Substitutions in a nanobody against a ClpX-type ZB domain-containing protein

The target was a ClpX-type ZB domain-containing protein from Planctomycetota.

Target sequence: MRKPGCNEDNVQMTDVMCDFCMQEWTETRPMVEGHQGSCICGDCLAAAYRVLVMVESAVPETPSKCVLCLELRSEPSWHMPAQPGTLPSGKDAPHACRRCVRQSAAVLQKVTEFGWRKPTA

Starting nanobody, numbered sequentially along the chain: EVQLVESGGRLVRTGGSLRLSCAASGFTPSLRYVGWFRQAPGKEREVVAAINLGDGSTWHADSVKGRFTISRDNAKNTVYLQMNSLKPEDTAVYYCAARFLGTLYEERYHYWGQGTQVTVSS

Modelled complex:
Amino acid sequence: MRKPGCNEDNVQMTDVMCDFCMQEWTETRPMVEGHQGSCICGDCLAAAYRVLVMVESAVPETPSKCVLCLELRSEPSWHMPAQPGTLPSGKDAPHACRRCVRQSAAVLQKVTEFGWRKPTA
Amino acid sequence: EVQLVESGGRLVRTGGSLRLSCAASGFTPSLRYVGWFRQAPGKEREVVAAINLGDGSTWHADSVKGRFTISRDNAKNTVYLQMNSLKPEDTAVYYCAARFLGTLYEERYHYWGQGTQVTVSS
Repeated sequence: MRKPGCNEDNVQMTDVMCDFCMQEWTETRPMVEGHQGSCICGDCLAAAYRVLVMVESAVPETPSKCVLCLELRSEPSWHMPAQPGTLPSGKDAPHACRRCVRQSAAVLQKVTEFGWRKPTA
Repeated sequence: EVQLVESGGRLVRTGGSLRLSCAASGFTPSLRYVGWFRQAPGKEREVVAAINLGDGSTWHADSVKGRFTISRDNAKNTVYLQMNSLKPEDTAVYYCAARFLGTLYEERYHYWGQGTQVTVSS
């Protein structure tokens, strides 16, 4: 996502935040962009990957909208644990679906300059 | 601030060759993707070629494959589009664009140059 007050005609690296943890882009916080400027940072992606890909959680969930693809997904999805002062929380928190988490991991791992790797057990 | 400046667009004859340049300033090592786009009169802007600055891999649209080649010179922070066997349908304003994020959707670029006109006469 973009920081409040971002000049949409000239987006800078410092205008970009993770939709999940709300932390800004930095050289050590790389991100993958989805639809409508949505972003997942490397730390959140690693956490989501552990839950959705490494642990085969077959918990059937009520469908949730993935912020990265903007589709209502009937597969497991991930959201940040509740955090003070951030919105939304719980069921209203931003969600990332398993498909987008897998695709984002593939995209981010290809950029060797960031040194990001899929989590290991 | 990232700035992109295209150069090299001009009038050429059918079958001719042309090299476009995209000079970048304010780039950081985190910029990963540069693309060439074109827009002909009355048409939507389309991606022509792209390069991944991380691994050097390239992509070319089918309409230009075998005729156009995207490349880079890291020492000059410059990306090129070599255009061979030019056809009248290649007439367009050519733009370079860059993004600093990996993306799930290849059409999303964050920085755009001003454009350079390429005209191919019959």

All structures and effects on binding described here came from computation, and none was measured.

The first mutant was T28L, in the binder's CDR1, where threonine had no consistent contact with the target. Predicted affinity was essentially unchanged, and T28 stayed. Leucine found no lasting partner either, so its extra hydrophobic surface apparently went unused.

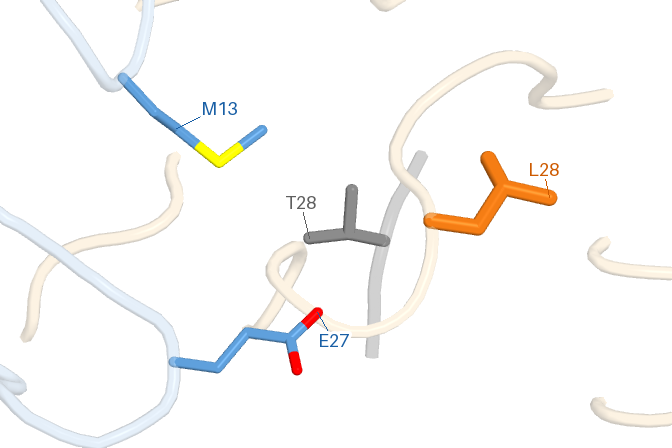
T28L near target M13 and E27, with the old side chain in gray, the new one in orange and target residues in blue. These views use one predicted model apiece and draw its polar contacts as dashes; a bond that most other predictions lack is treated as absent in the text.

G102I replaced a CDR3 glycine whose backbone hydrogen-bonded to that of target E33. Predicted affinity increased, making this the best design so far. Isoleucine kept the bond and packed against target V107, L108, V111 and F114, probably covering a hydrophobic patch that glycine had no side chain to reach. Binder T103, L104 and Y105 also gained packing, although binder H110 lost its hydrogen bond to target E33.

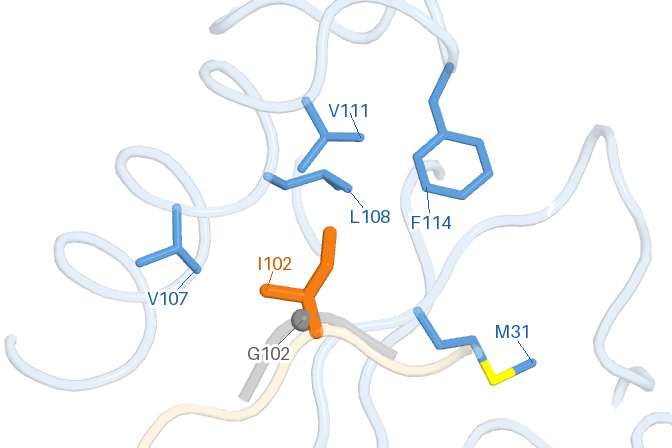
G102I with target M31, V107, L108, V111 and F114.

E107D shortened an acidic CDR3 residue that had no stable hold on the target. Predicted affinity held level, so E107 remained. Aspartate also lacked a partner and preserved the charge, which may explain the indifference, though binder L104 lost contact with target V107.

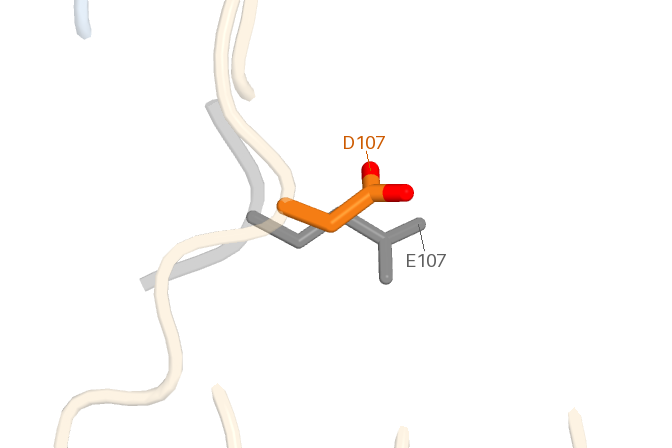
E107D, with no target residue close enough to be drawn.

Y111L changed a CDR3 tyrosine that lay against target V11 and Q12 and hydrogen-bonded to the backbone of M13. The substitution increased predicted affinity and was carried forward. Leucine touched only target Q12. Some packing was lost elsewhere, but binder V2 and H110 gained hydrogen bonds to target Q12 and E33, respectively, and binder F100 reached target V11. The smaller side chain may have let its neighbors settle more favorably.

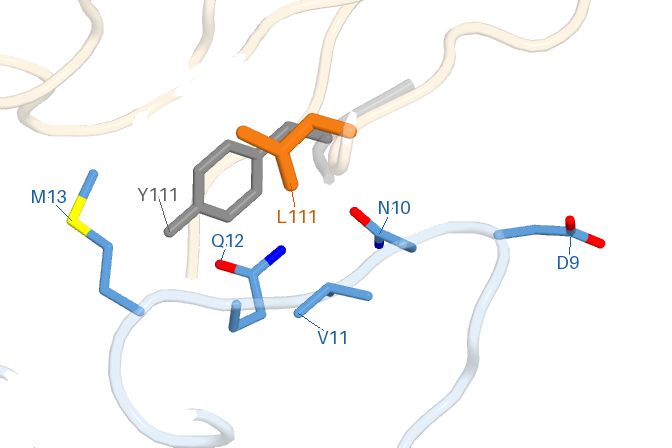
Y111L beside the target stretch from D9 to M13.

F100L altered a CDR3 phenylalanine that contacted target V11, Q12, M13 and V16. There was no appreciable change in predicted affinity, and the substitution was set aside. Leucine packed against target W25 instead, while binder H110 and W112 formed backbone hydrogen bonds with target N10 and D9. These gains may have offset the loss of the ring's contacts and those of binder S30.

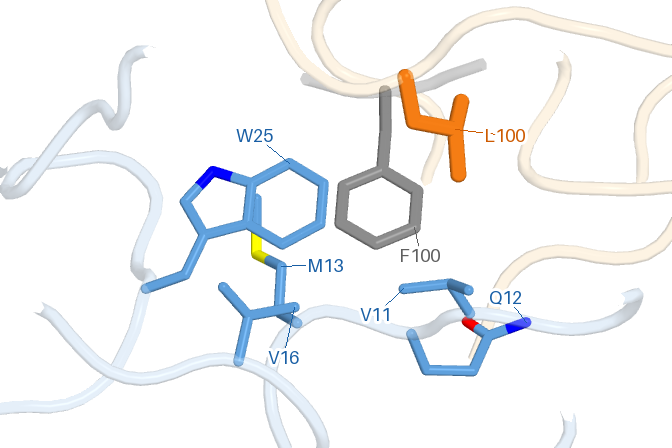
F100L with target V11, Q12, M13, V16 and W25.

L111E put an acid in place of the CDR3 leucine resting on target Q12. Predicted affinity decreased, and L111 was kept. Glutamate hydrogen-bonded to Q12, but that bond probably did not repay the cost of drawing a charge partly out of water. Both hydrogen-bonding side chains tried here, tyrosine and glutamate, fared worse than leucine.

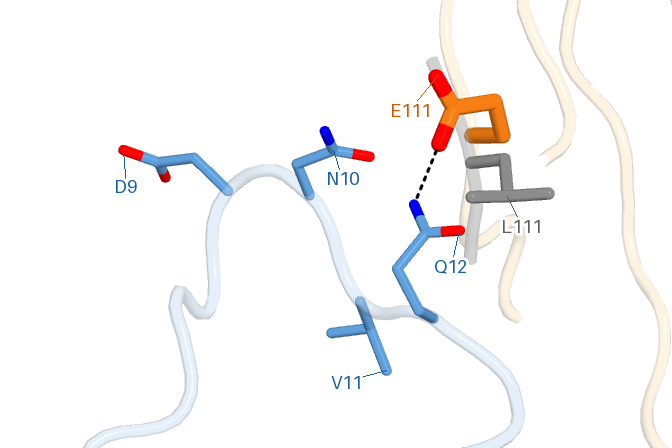
L111E with target D9, N10, V11 and Q12.

F100I returned to the phenylalanine lying against target V11, Q12, M13 and V16. With an increase in predicted affinity, this mutant became the best design so far. Isoleucine retained V11, Q12 and M13, binder L101 reached target M13, and binder H110 and W112 made backbone bonds with target N10 and D9. Those bonds had also appeared with F100L, so they alone did not explain the gain. Isoleucine's branched shape perhaps allowed them while preserving packing that leucine gave up.

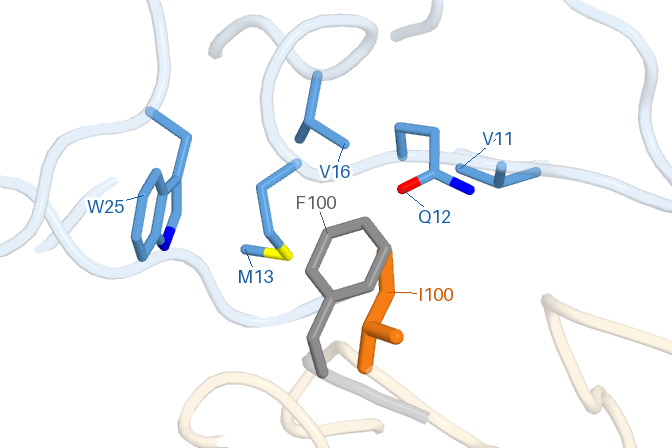
F100I with target V11, Q12, M13, V16 and W25.

R108N replaced a CDR3 arginine that formed a salt bridge with target E8. Predicted affinity was about the same, and R108 stayed. Asparagine hydrogen-bonded to target E33, as did binder T103, suggesting a roughly even exchange of polar interactions.

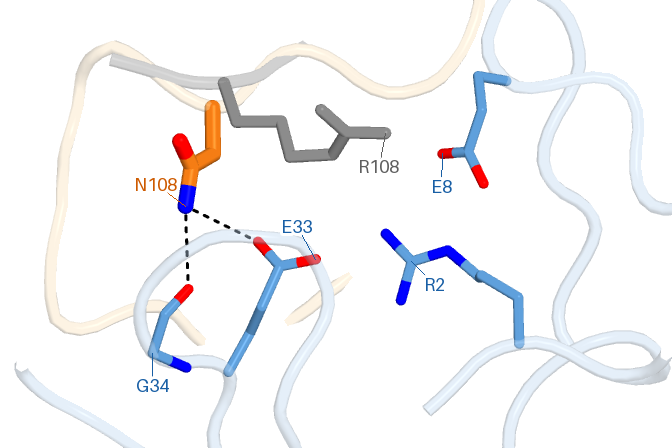
R108N with target R2, E8, E33 and G34.

L101D changed a CDR3 leucine in contact with target M13, V16 and E33. The mutant showed decreased predicted affinity and was dropped. Aspartate touched target M13 and M31. Its carboxylate was probably a poor match for these nonpolar side chains, and nearby target E33 may have repelled it.

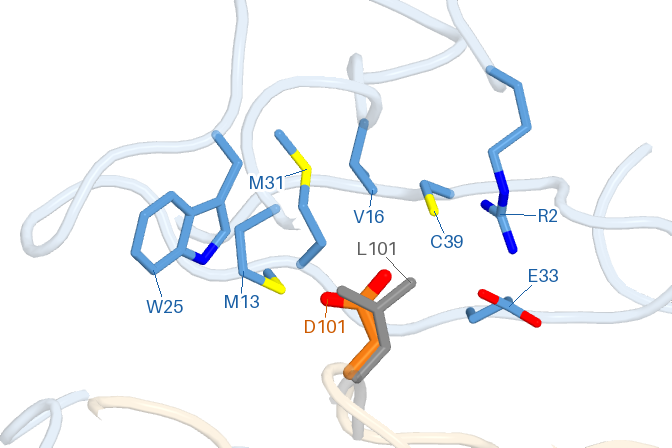
L101D among target residues including M13, V16, M31 and E33.

L104V trimmed a CDR3 leucine that touched target V32, Q103 and S104 and paired with the backbone of E33. Predicted affinity hardly moved, and L104 was retained. Valine preserved all of this except the contact with S104, so a smaller hydrophobic residue seemed sufficient.

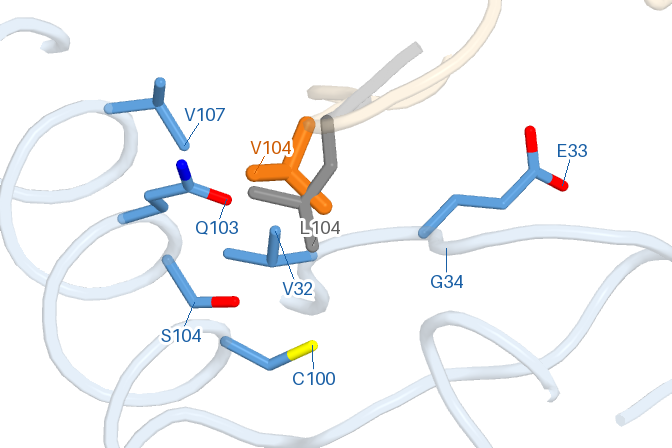
L104V among target residues including V32, E33, Q103 and S104.

I100K introduced a positive charge where the CDR3 isoleucine met target V11, Q12 and M13. Predicted affinity decreased relative to the best design so far, which kept I100. Lysine lay along target M13 and W25 and formed a salt bridge with E27. However, it left V11 and Q12, and binder H110 lost its hydrogen bonds to target N10 and E33. The salt bridge apparently could not make up for these losses.

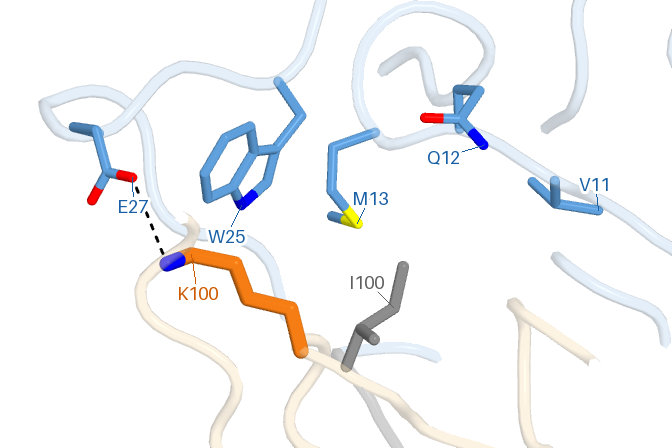
I100K with target V11, Q12, M13, W25 and E27.

I100R exchanged the same isoleucine, still against target V11, Q12 and M13, for arginine. This decreased predicted affinity too and was not kept. Arginine touched only M13. The bonds of binder H110 survived this time, suggesting that the shared problem was a long, charged side chain in a largely nonpolar site.

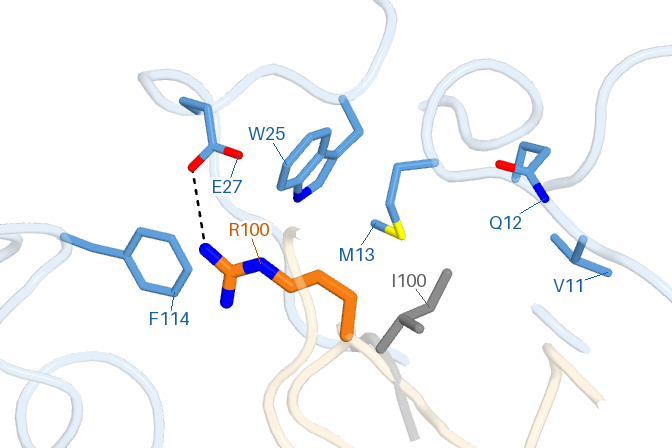
I100R with target V11, Q12, M13, W25, E27 and F114.

Y33E replaced a CDR1 tyrosine that made no sustained contact with the target. Predicted affinity increased, and the substitution joined the best design so far. The glutamate made no such contact either. Binder T28 gained packing with target E27, and binder P29 with target M13 and W25, while binder S30 and I100 lost some of theirs. A shift in CDR1 was plausible, but the contacts did not establish the cause.

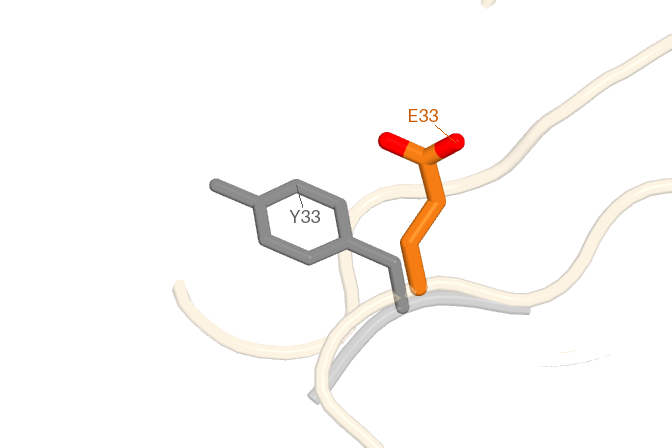
Binder substitution Y33E, with no target residue near enough to be drawn.

R32T changed a CDR1 arginine that formed a salt bridge with target E113 and leaned against F114. A decrease in predicted affinity followed, so R32 remained. Threonine had no persistent target contact, presumably because it was too short to reach F114 and had no charge to pair with E113.

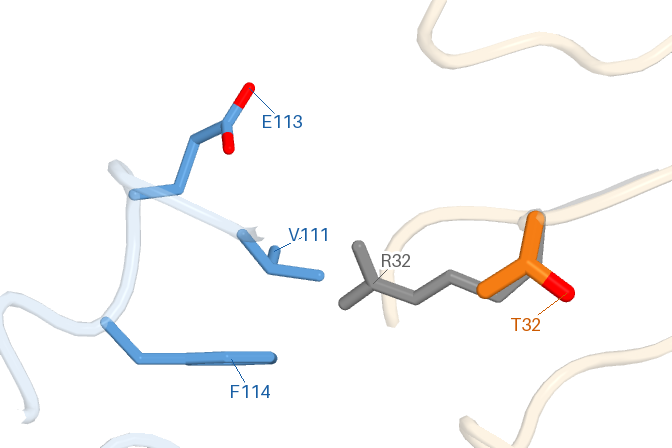
R32T with target V111, E113 and F114.

I102L swapped isomers at the CDR3 position that contacted target V107, V111 and F114 and bonded to the backbone of E33. Predicted affinity stayed much the same, and I102 was kept. Leucine maintained these interactions and added target L108, while binder T28 gained a hydrogen bond to target E27. The patch appeared to accept either hydrophobic shape.

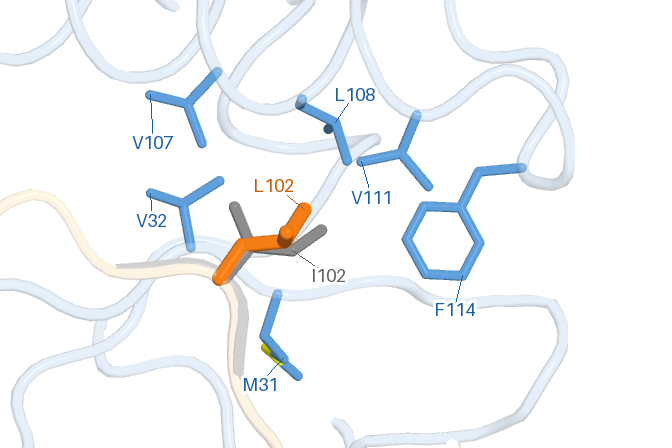
I102L with target M31, V32, V107, L108, V111 and F114.

The best design overall was Y33E+F100I+G102I+Y111L. Its predicted affinity was far higher than that of the starting nanobody, and its interface was modelled with confidence.

Final sequence: EVQLVESGGRLVRTGGSLRLSCAASGFTPSLREVGWFRQAPGKEREVVAAINLGDGSTWHADSVKGRFTISRDNAKNTVYLQMNSLKPEDTAVYYCAARILITLYEERYHLWGQGTQVTVSS

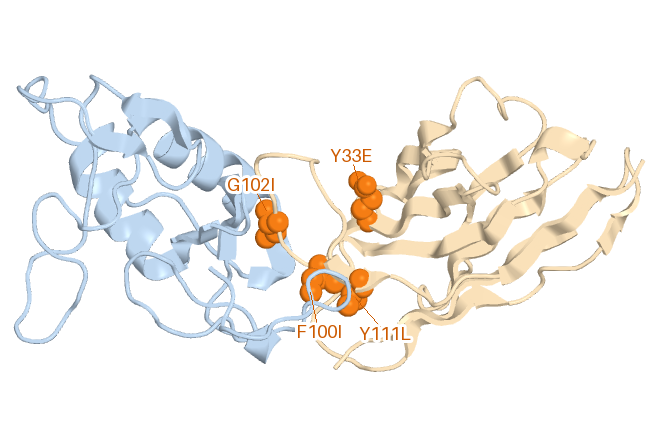
The whole final complex, with the target in pale blue, the binder in pale orange and the side chains of Y33E+F100I+G102I+Y111L as orange spheres.

Against this target, the predictions favored a CDR3 that combined backbone pairing with aliphatic packing. Binder positions 102 and 104 paired with the backbone of target E33, while binder H110 and framework W112 paired with the target stretch from D9 to V11. Position 102 did best with isoleucine or leucine against target V107, V111 and F114, and position 104 accepted leucine or valine beside target V32 and Q103. Of the residues tried, isoleucine was preferred at binder position 100, and leucine at 101 and 111. In CDR1, the predictions favored arginine at 32, facing target E113 and F114, and glutamate over tyrosine at 33, probably for an indirect reason.

The predictions argued against glycine at binder position 102, lysine or arginine at 100, aspartate at 101, glutamate at 111, and shortening R32 to threonine. Where an aliphatic side chain already packed against the target, each charged replacement tried decreased predicted affinity, even when it made a new hydrogen bond or salt bridge.